# Shaping a minibinder against a bacterial DUF4258 protein

The target is a bacterial DUF4258 domain-containing protein, and the binder is a helical minibinder of 94 residues.

Target sequence: MHELNPEAAATFIRDILTDRHRGSISFTKHARKQMALRGYTTQDVIHILGSGMVMDKDLKPNGQLHCRVEGRDLDGDMGIVVTAILDESRLLVITVLGGT

Starting binder: MSGVERLIRELLEEIRRDHGFPDDVLERVYEVAAKVVRRGKEKGMEVRNADDIEVIWALYVDLSELTEEQEDAFFTLLDYAMANAERFREGYSQ

The target's site includes helical residues such as H30, K33, Q34 and R38. Its strands contribute charged D56, D58, K60 and R68, polar H66 and T95, and hydrophobic V82, I94 and L97. The starting binder meets the site with helices 3 and 4.

All structures and outcomes here are computed, not measured. Each step makes one or more swaps in the parent, the best design so far.

## 1. V55P, A58D, F75L

Q: Following V55P, A58D and F75L, how does predicted binding compare with the parent's?

A: It is far worse, and the parent stays. In the parent, binder V55 rests on target L97, A58 on target V82 and I94, and F75 on target H30. The variant cannot be placed reliably. Proline may disrupt helix 3, and aspartate may bury a charge among hydrophobic groups, but neither effect is isolated.

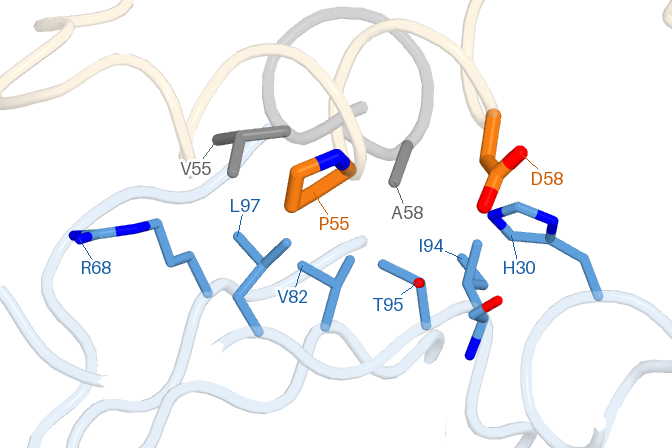
A58D and V55P, with old side chains gray, new ones orange and target residues, including V82, I94 and L97, blue. Here and below, any dashes link polar atoms that lie close in one sampled model; only those that persist from model to model count as bonds in the text.

## 2. D51E, L59R

Q: Is the D51E, L59R variant predicted to hold the target as well as before?

A: No, far less well, so it is dropped. Binder D51 originally forms a salt bridge with target R38, while L59 lies against target D56, K57, H66, C67 and R68. No dependable complex emerges after the swaps. The new arginine might be repelled by target R68, though D51E could also contribute.

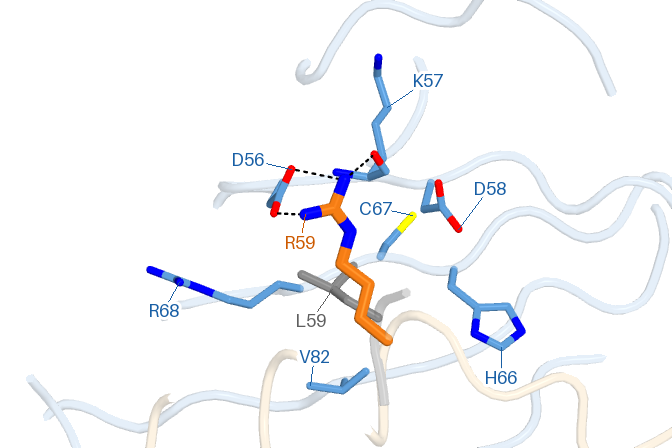
L59R beside target D56, K57, H66 and R68.

## 3. E54Q, Y60D, V61T

Q: Would you expect E54Q, Y60D and V61T to loosen the binder's hold?

A: Yes, the modelled hold loosens, and the parent stays. Binder Q54 keeps the hydrogen bonds to target H30 and T95 but packs less broadly, and loop position 61 still only grazes the target. Binder D60 replaces a ring resting on target D58 with a like charge, a plausible source of repulsion.

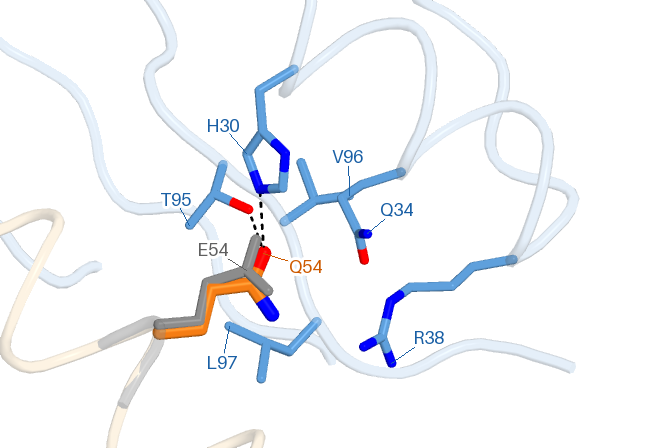
E54Q near target H30, Q34 and T95.

## 4. E54R, L59F, F75Y

Q: After E54R, L59F and F75Y, how does computed binding compare?

A: It is comparable, and the swaps are not kept. Binder R54 sits near the like charge of target R38, yet retains the hydrogen bond to target T95 and adds one to the V96 backbone. Binder F59 extends to target D58 and V82, and Y75 still meets target H30. Gains and costs may cancel.

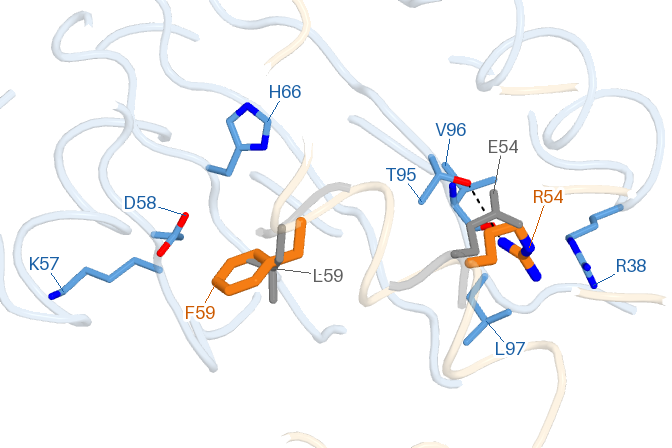
L59F and E54R with target R38, D58, H66, T95 and V96.

## 5. E54N, V61Q

Q: Does the E54N, V61Q variant still hold on in the prediction?

A: Yes, about as well, so the parent remains. The shorter, neutral binder N54 hydrogen-bonds to target H30, Q34 and T95, while binder Q61 stays at the fringe. This suggests that position 54 can work without a negative charge.

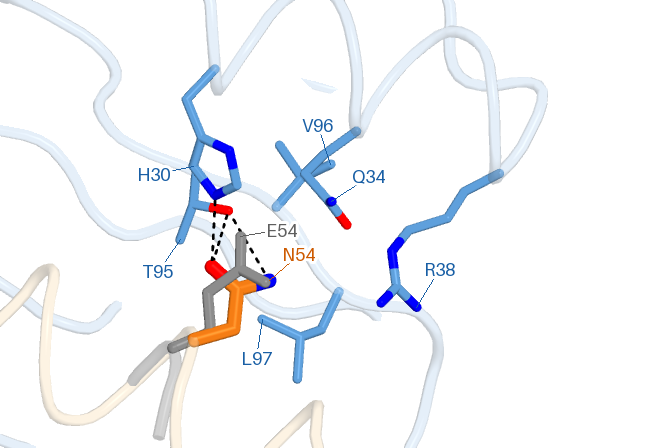
E54N facing target H30, Q34 and T95.

## 6. I15V, Y30F, M45R

Q: Would you expect I15V, Y30F and M45R to weaken the hold?

A: No, the predicted hold tightens, and all three enter the parent. Binder positions 15 and 30 make no lasting target contact before or after. Loop residue M45 only brushes target D56, whereas R45 forms a salt bridge with it, despite target R68 nearby. Binder K43 also pairs with target D58, and V55 reaches target R68. Complementing the acidic strand is a likely explanation, although M45R is not tested alone.

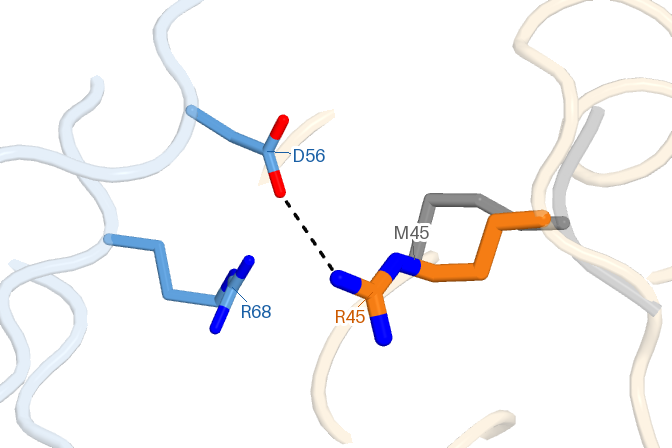
M45R with target D56 and R68.

## 7. F75M, M82G

Q: Following F75M and M82G, how does modelled binding compare?

A: It is worse, and both are discarded. Binder M75 keeps the old ring's contact with target H30 and adds Q34, while G82 gives up methionine's faint touch on target Q34 and R38. The salt bridge from binder D79 to target K33 disappears. Flexible glycine may unsettle helix 4, or the aromatic ring may be missed.

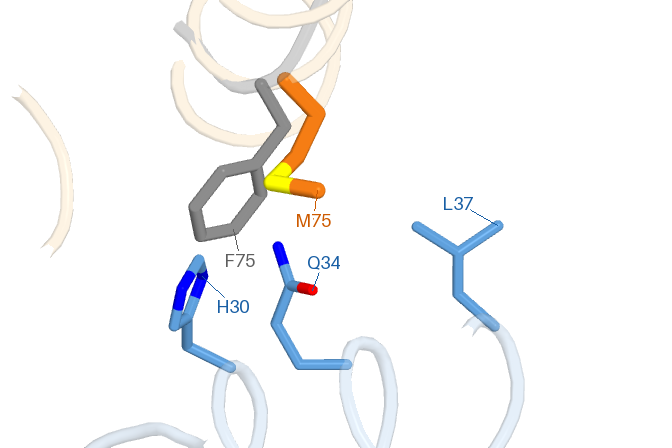
F75M near target H30, Q34 and L37, with the old binder overlaid on the new pose.

## 8. Y60K

Q: Is the Y60K variant predicted to hold on as well as its parent?

A: Yes, and even better, so it becomes the parent. Tyrosine lies against target D58, and lysine keeps that packing while adding a salt bridge. Binder R39 also replaces binder K43 as a partner for that aspartate. This lone swap earns the credit, probably through charge pairing.

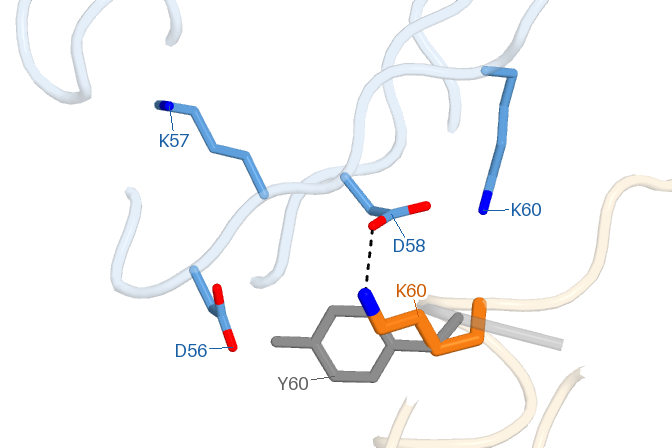
Y60K beside target D56, K57, D58 and K60.

## 9. R39Q, L59V

Q: Would you expect R39Q and L59V to loosen the grip?

A: No, the computed grip is about unchanged, and the parent stays. Binder Q39 loses the salt bridge to target D58 but also ends a like-charge approach to target K60. Binder V59 trades leucine's broad packing for contact with target V82, keeping the backbone hydrogen bonds to target K60 and H66. Those bonds may help the smaller residue suffice.

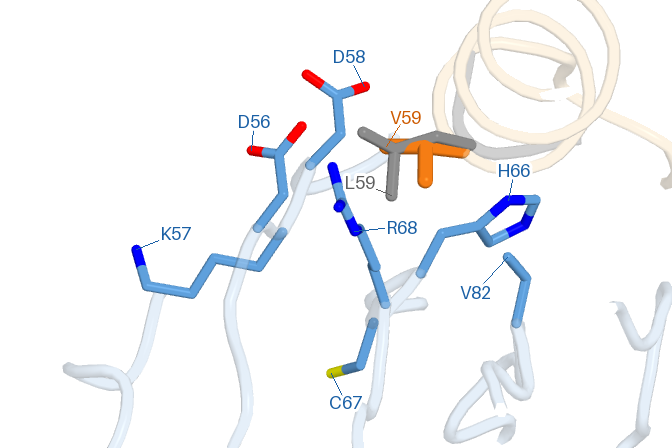
L59V among target D56, K57, H66 and V82.

## 10. E54D

Q: With E54D alone, how does predicted binding compare?

A: It is comparable, and glutamate is retained. The shorter binder D54 loses the salt bridge to target R38 and the packing against Q34, but still hydrogen-bonds to target H30 and T95. That salt bridge therefore appears dispensable.

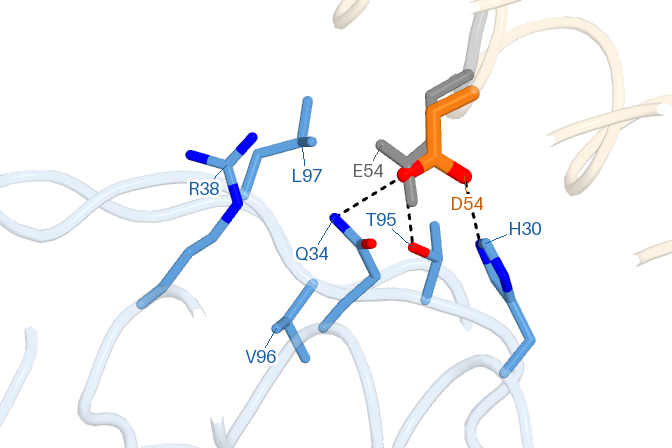
E54D near target H30, Q34, R38 and T95.

## 11. E54S, L59W, L78Q

Q: Does the modelled hold survive E54S, L59W and L78Q?

A: No, it is far weaker, and the swaps are dropped. In the parent, E54 bonds to target H30 and T95, L59 covers the strands around target H66, and L78 skims target H30. The variant has no trustworthy placement to compare. Serine may be too short or tryptophan too bulky, but the cause is unresolved.

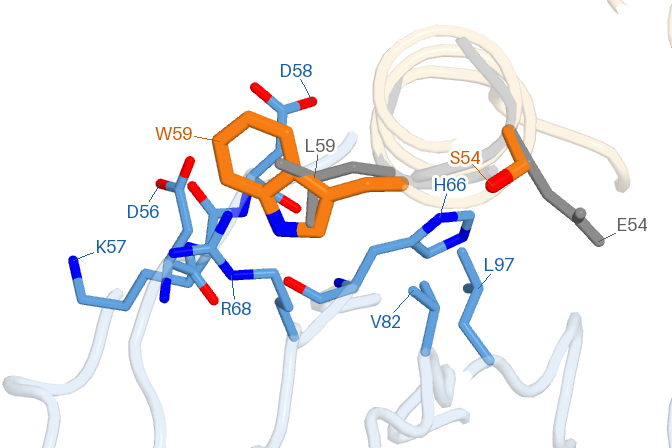
L59W and E54S overlaid on the parent's pose, with target D56, H66, R68 and L97.

## 12. A58M, L59M, F75Y

Q: Would you expect A58M, L59M and F75Y to loosen the hold?

A: Yes, it is predicted to loosen, so the parent stands. Binder M58 touches target H30 and loses alanine's contact with V82, while binder M59 still packs broadly across the strands. Binder Y75 keeps target H30 but loses I94. Since step 4 tolerates Y75, crowding at position 58 is a reasonable but unproven suspect.

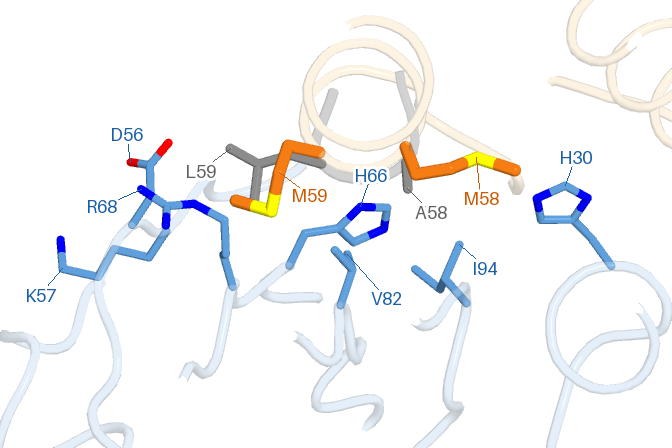
L59M and A58M with target H30, H66, V82 and I94.

## 13. E54I, V61L, L78F

Q: Following E54I, V61L and L78F, how does computed binding compare?

A: It is far worse, and none is kept. Binder I54 retains only the contact with target L97, as its hydrocarbon side chain cannot hydrogen-bond to target H30 or T95. Binder R39 and D51 lose their salt bridges too. Binder L61 preserves its backbone bonds and F78 settles against target H30, so the lost polar contacts seem the likelier cause.

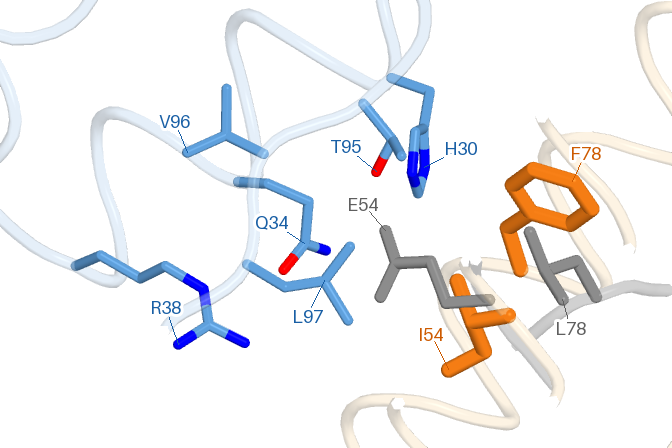
E54I and L78F near target H30, T95 and L97.

## 14. K60Y, G91A

Q: Is the K60Y, G91A variant predicted to hold on as well as before?

A: Yes, and better still, so both carry forward. Restored binder Y60 packs against target D58 without lysine's salt bridge. Binder E54 gains a hydrogen bond to target Q34, and binder R39 no longer sits close to target K60. Position 91 has no steady target contact, though alanine may stabilize helix 5. Given step 8, tyrosine cannot simply be called superior, and the contacts do not settle the cause.

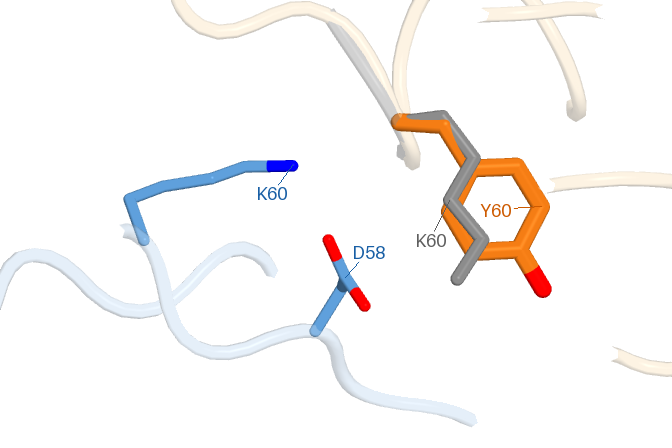
Binder K60Y beside target D58 and K60.

## 15. D62W, F75L

Q: Would you expect D62W and F75L to weaken the grip?

A: Yes, the predicted grip weakens greatly, and the parent stays. Binder D62 had leaned on target K60, and F75 on target H30 and I94, but now no convincing bound arrangement appears. Step 1 also includes F75L, which casts suspicion on losing the ring, although a bulky tryptophan in the loop could equally be responsible.

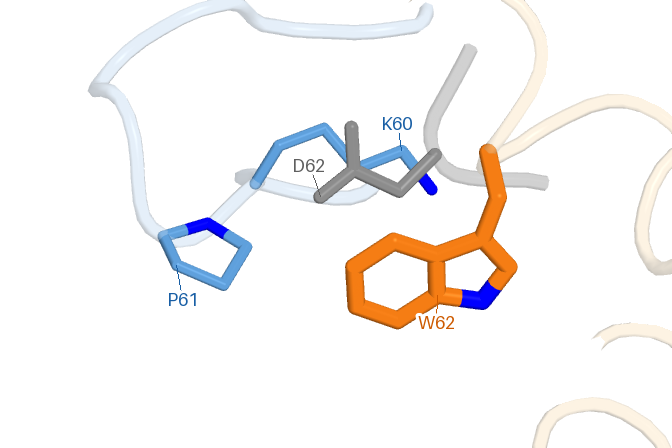
D62W overlaid on the parent's pose, near target K60 and P61.

## 16. L63A, D79T

Q: After L63A and D79T, how does modelled binding compare?

A: It is far worse, and both are rejected. Binder A63 no longer reaches target I94, and binder T79 cannot replace the salt bridge to target K33. Binder W57 picks up contact with target I94, apparently without making up for the losses. Either swap could drive the decline.

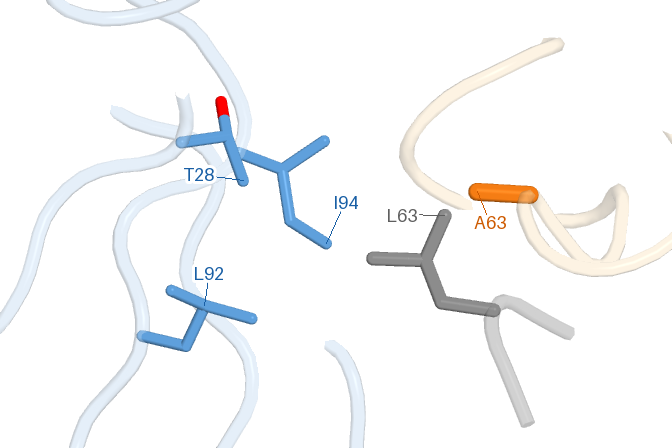
L63A near target T28, L92 and I94.

## 17. L63N

Q: Does the L63N variant keep the parent's predicted hold?

A: No, it holds far less well, so leucine stays. Polar binder N63 leaves target I94 and merely grazes target K60, P61 and N62. As in step 16, binder R39 loses its bridge to target D58, and E54 its polar links to target Q34 and R38. This single swap suggests that leucine is a hydrophobic anchor that helps position the wider interface.

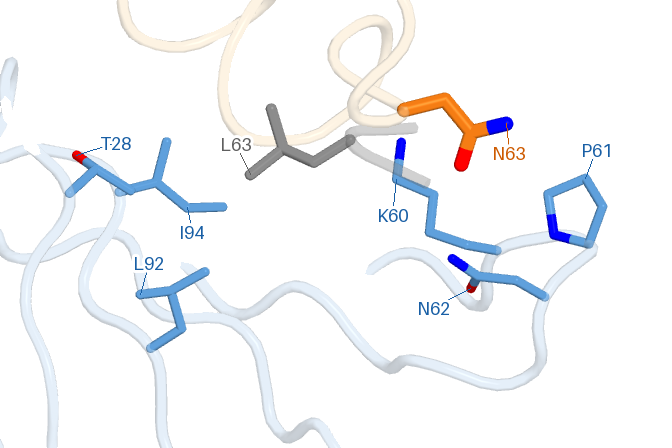
L63N with target K60, P61, N62 and I94.

## 18. E54D, L59F

Q: Would you expect E54D and L59F to loosen the hold?

A: No, the computed hold is about the same, and the parent remains. Binder D54 keeps the hydrogen bonds to target H30 and T95 but loses Q34, R38 and L97. Binder F59 adds packing on target C67, R68 and V82. As in step 4, the ring's wider reach brings no clear net gain.

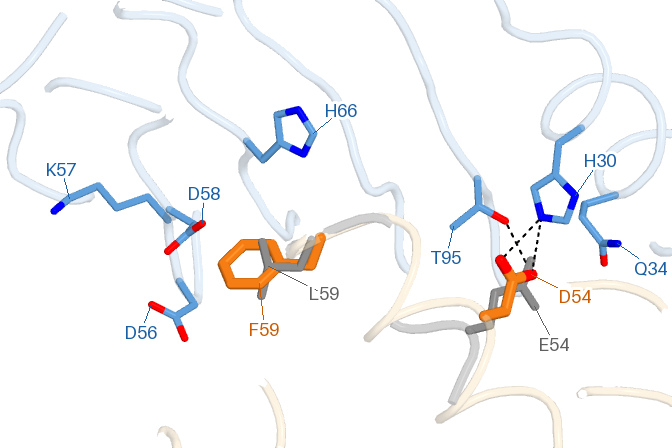
L59F and E54D with target H30, D56, H66 and T95.

## The resulting design

The best design comes from step 14 and is predicted to bind far better than the start. It carries I15V, Y30F, M45R and G91A, with position 60 back at tyrosine.

Final binder: MSGVERLIRELLEEVRRDHGFPDDVLERVFEVAAKVVRRGKEKGREVRNADDIEVIWALYVDLSELTEEQEDAFFTLLDYAMANAERFREAYSQ

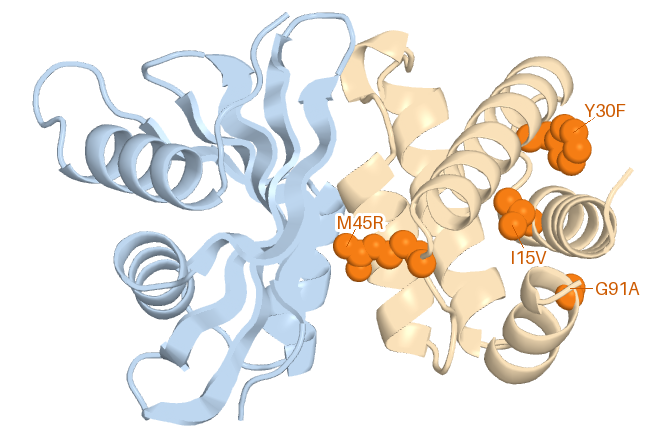
The final complex, with the target pale blue, the binder pale orange and side chains that differ from the start as orange spheres.

## What this target wants

The predictions favor hydrophobic cover around target V82, I94 and L97. Binder L63 has the clearest support, since replacing it with asparagine alone is very costly. Combined swaps also argue for keeping binder V55, a small A58 and an aromatic residue at 75. Binder position 59 lays its backbone against target K60 and H66 and accepts leucine, valine or phenylalanine, whereas variants containing methionine, arginine or tryptophan there fare worse.

At binder position 54, the predictions favor a polar side chain that can hydrogen-bond to target T95, with charge apparently secondary. Around the edge, they favor binder R45 opposite target D56, and lysine or tyrosine at 60 opposite target D58. The best design also pairs binder R39, D51, D72 and D79 with target D58, R38, K29 and K33, respectively.

Above all, the predictions advise against losing binder L63. With less certainty, because these swaps come in combinations, they disfavor isoleucine at binder position 54, bulk or charge at 58, an acid at 60, and proline or glycine within the contacting helices.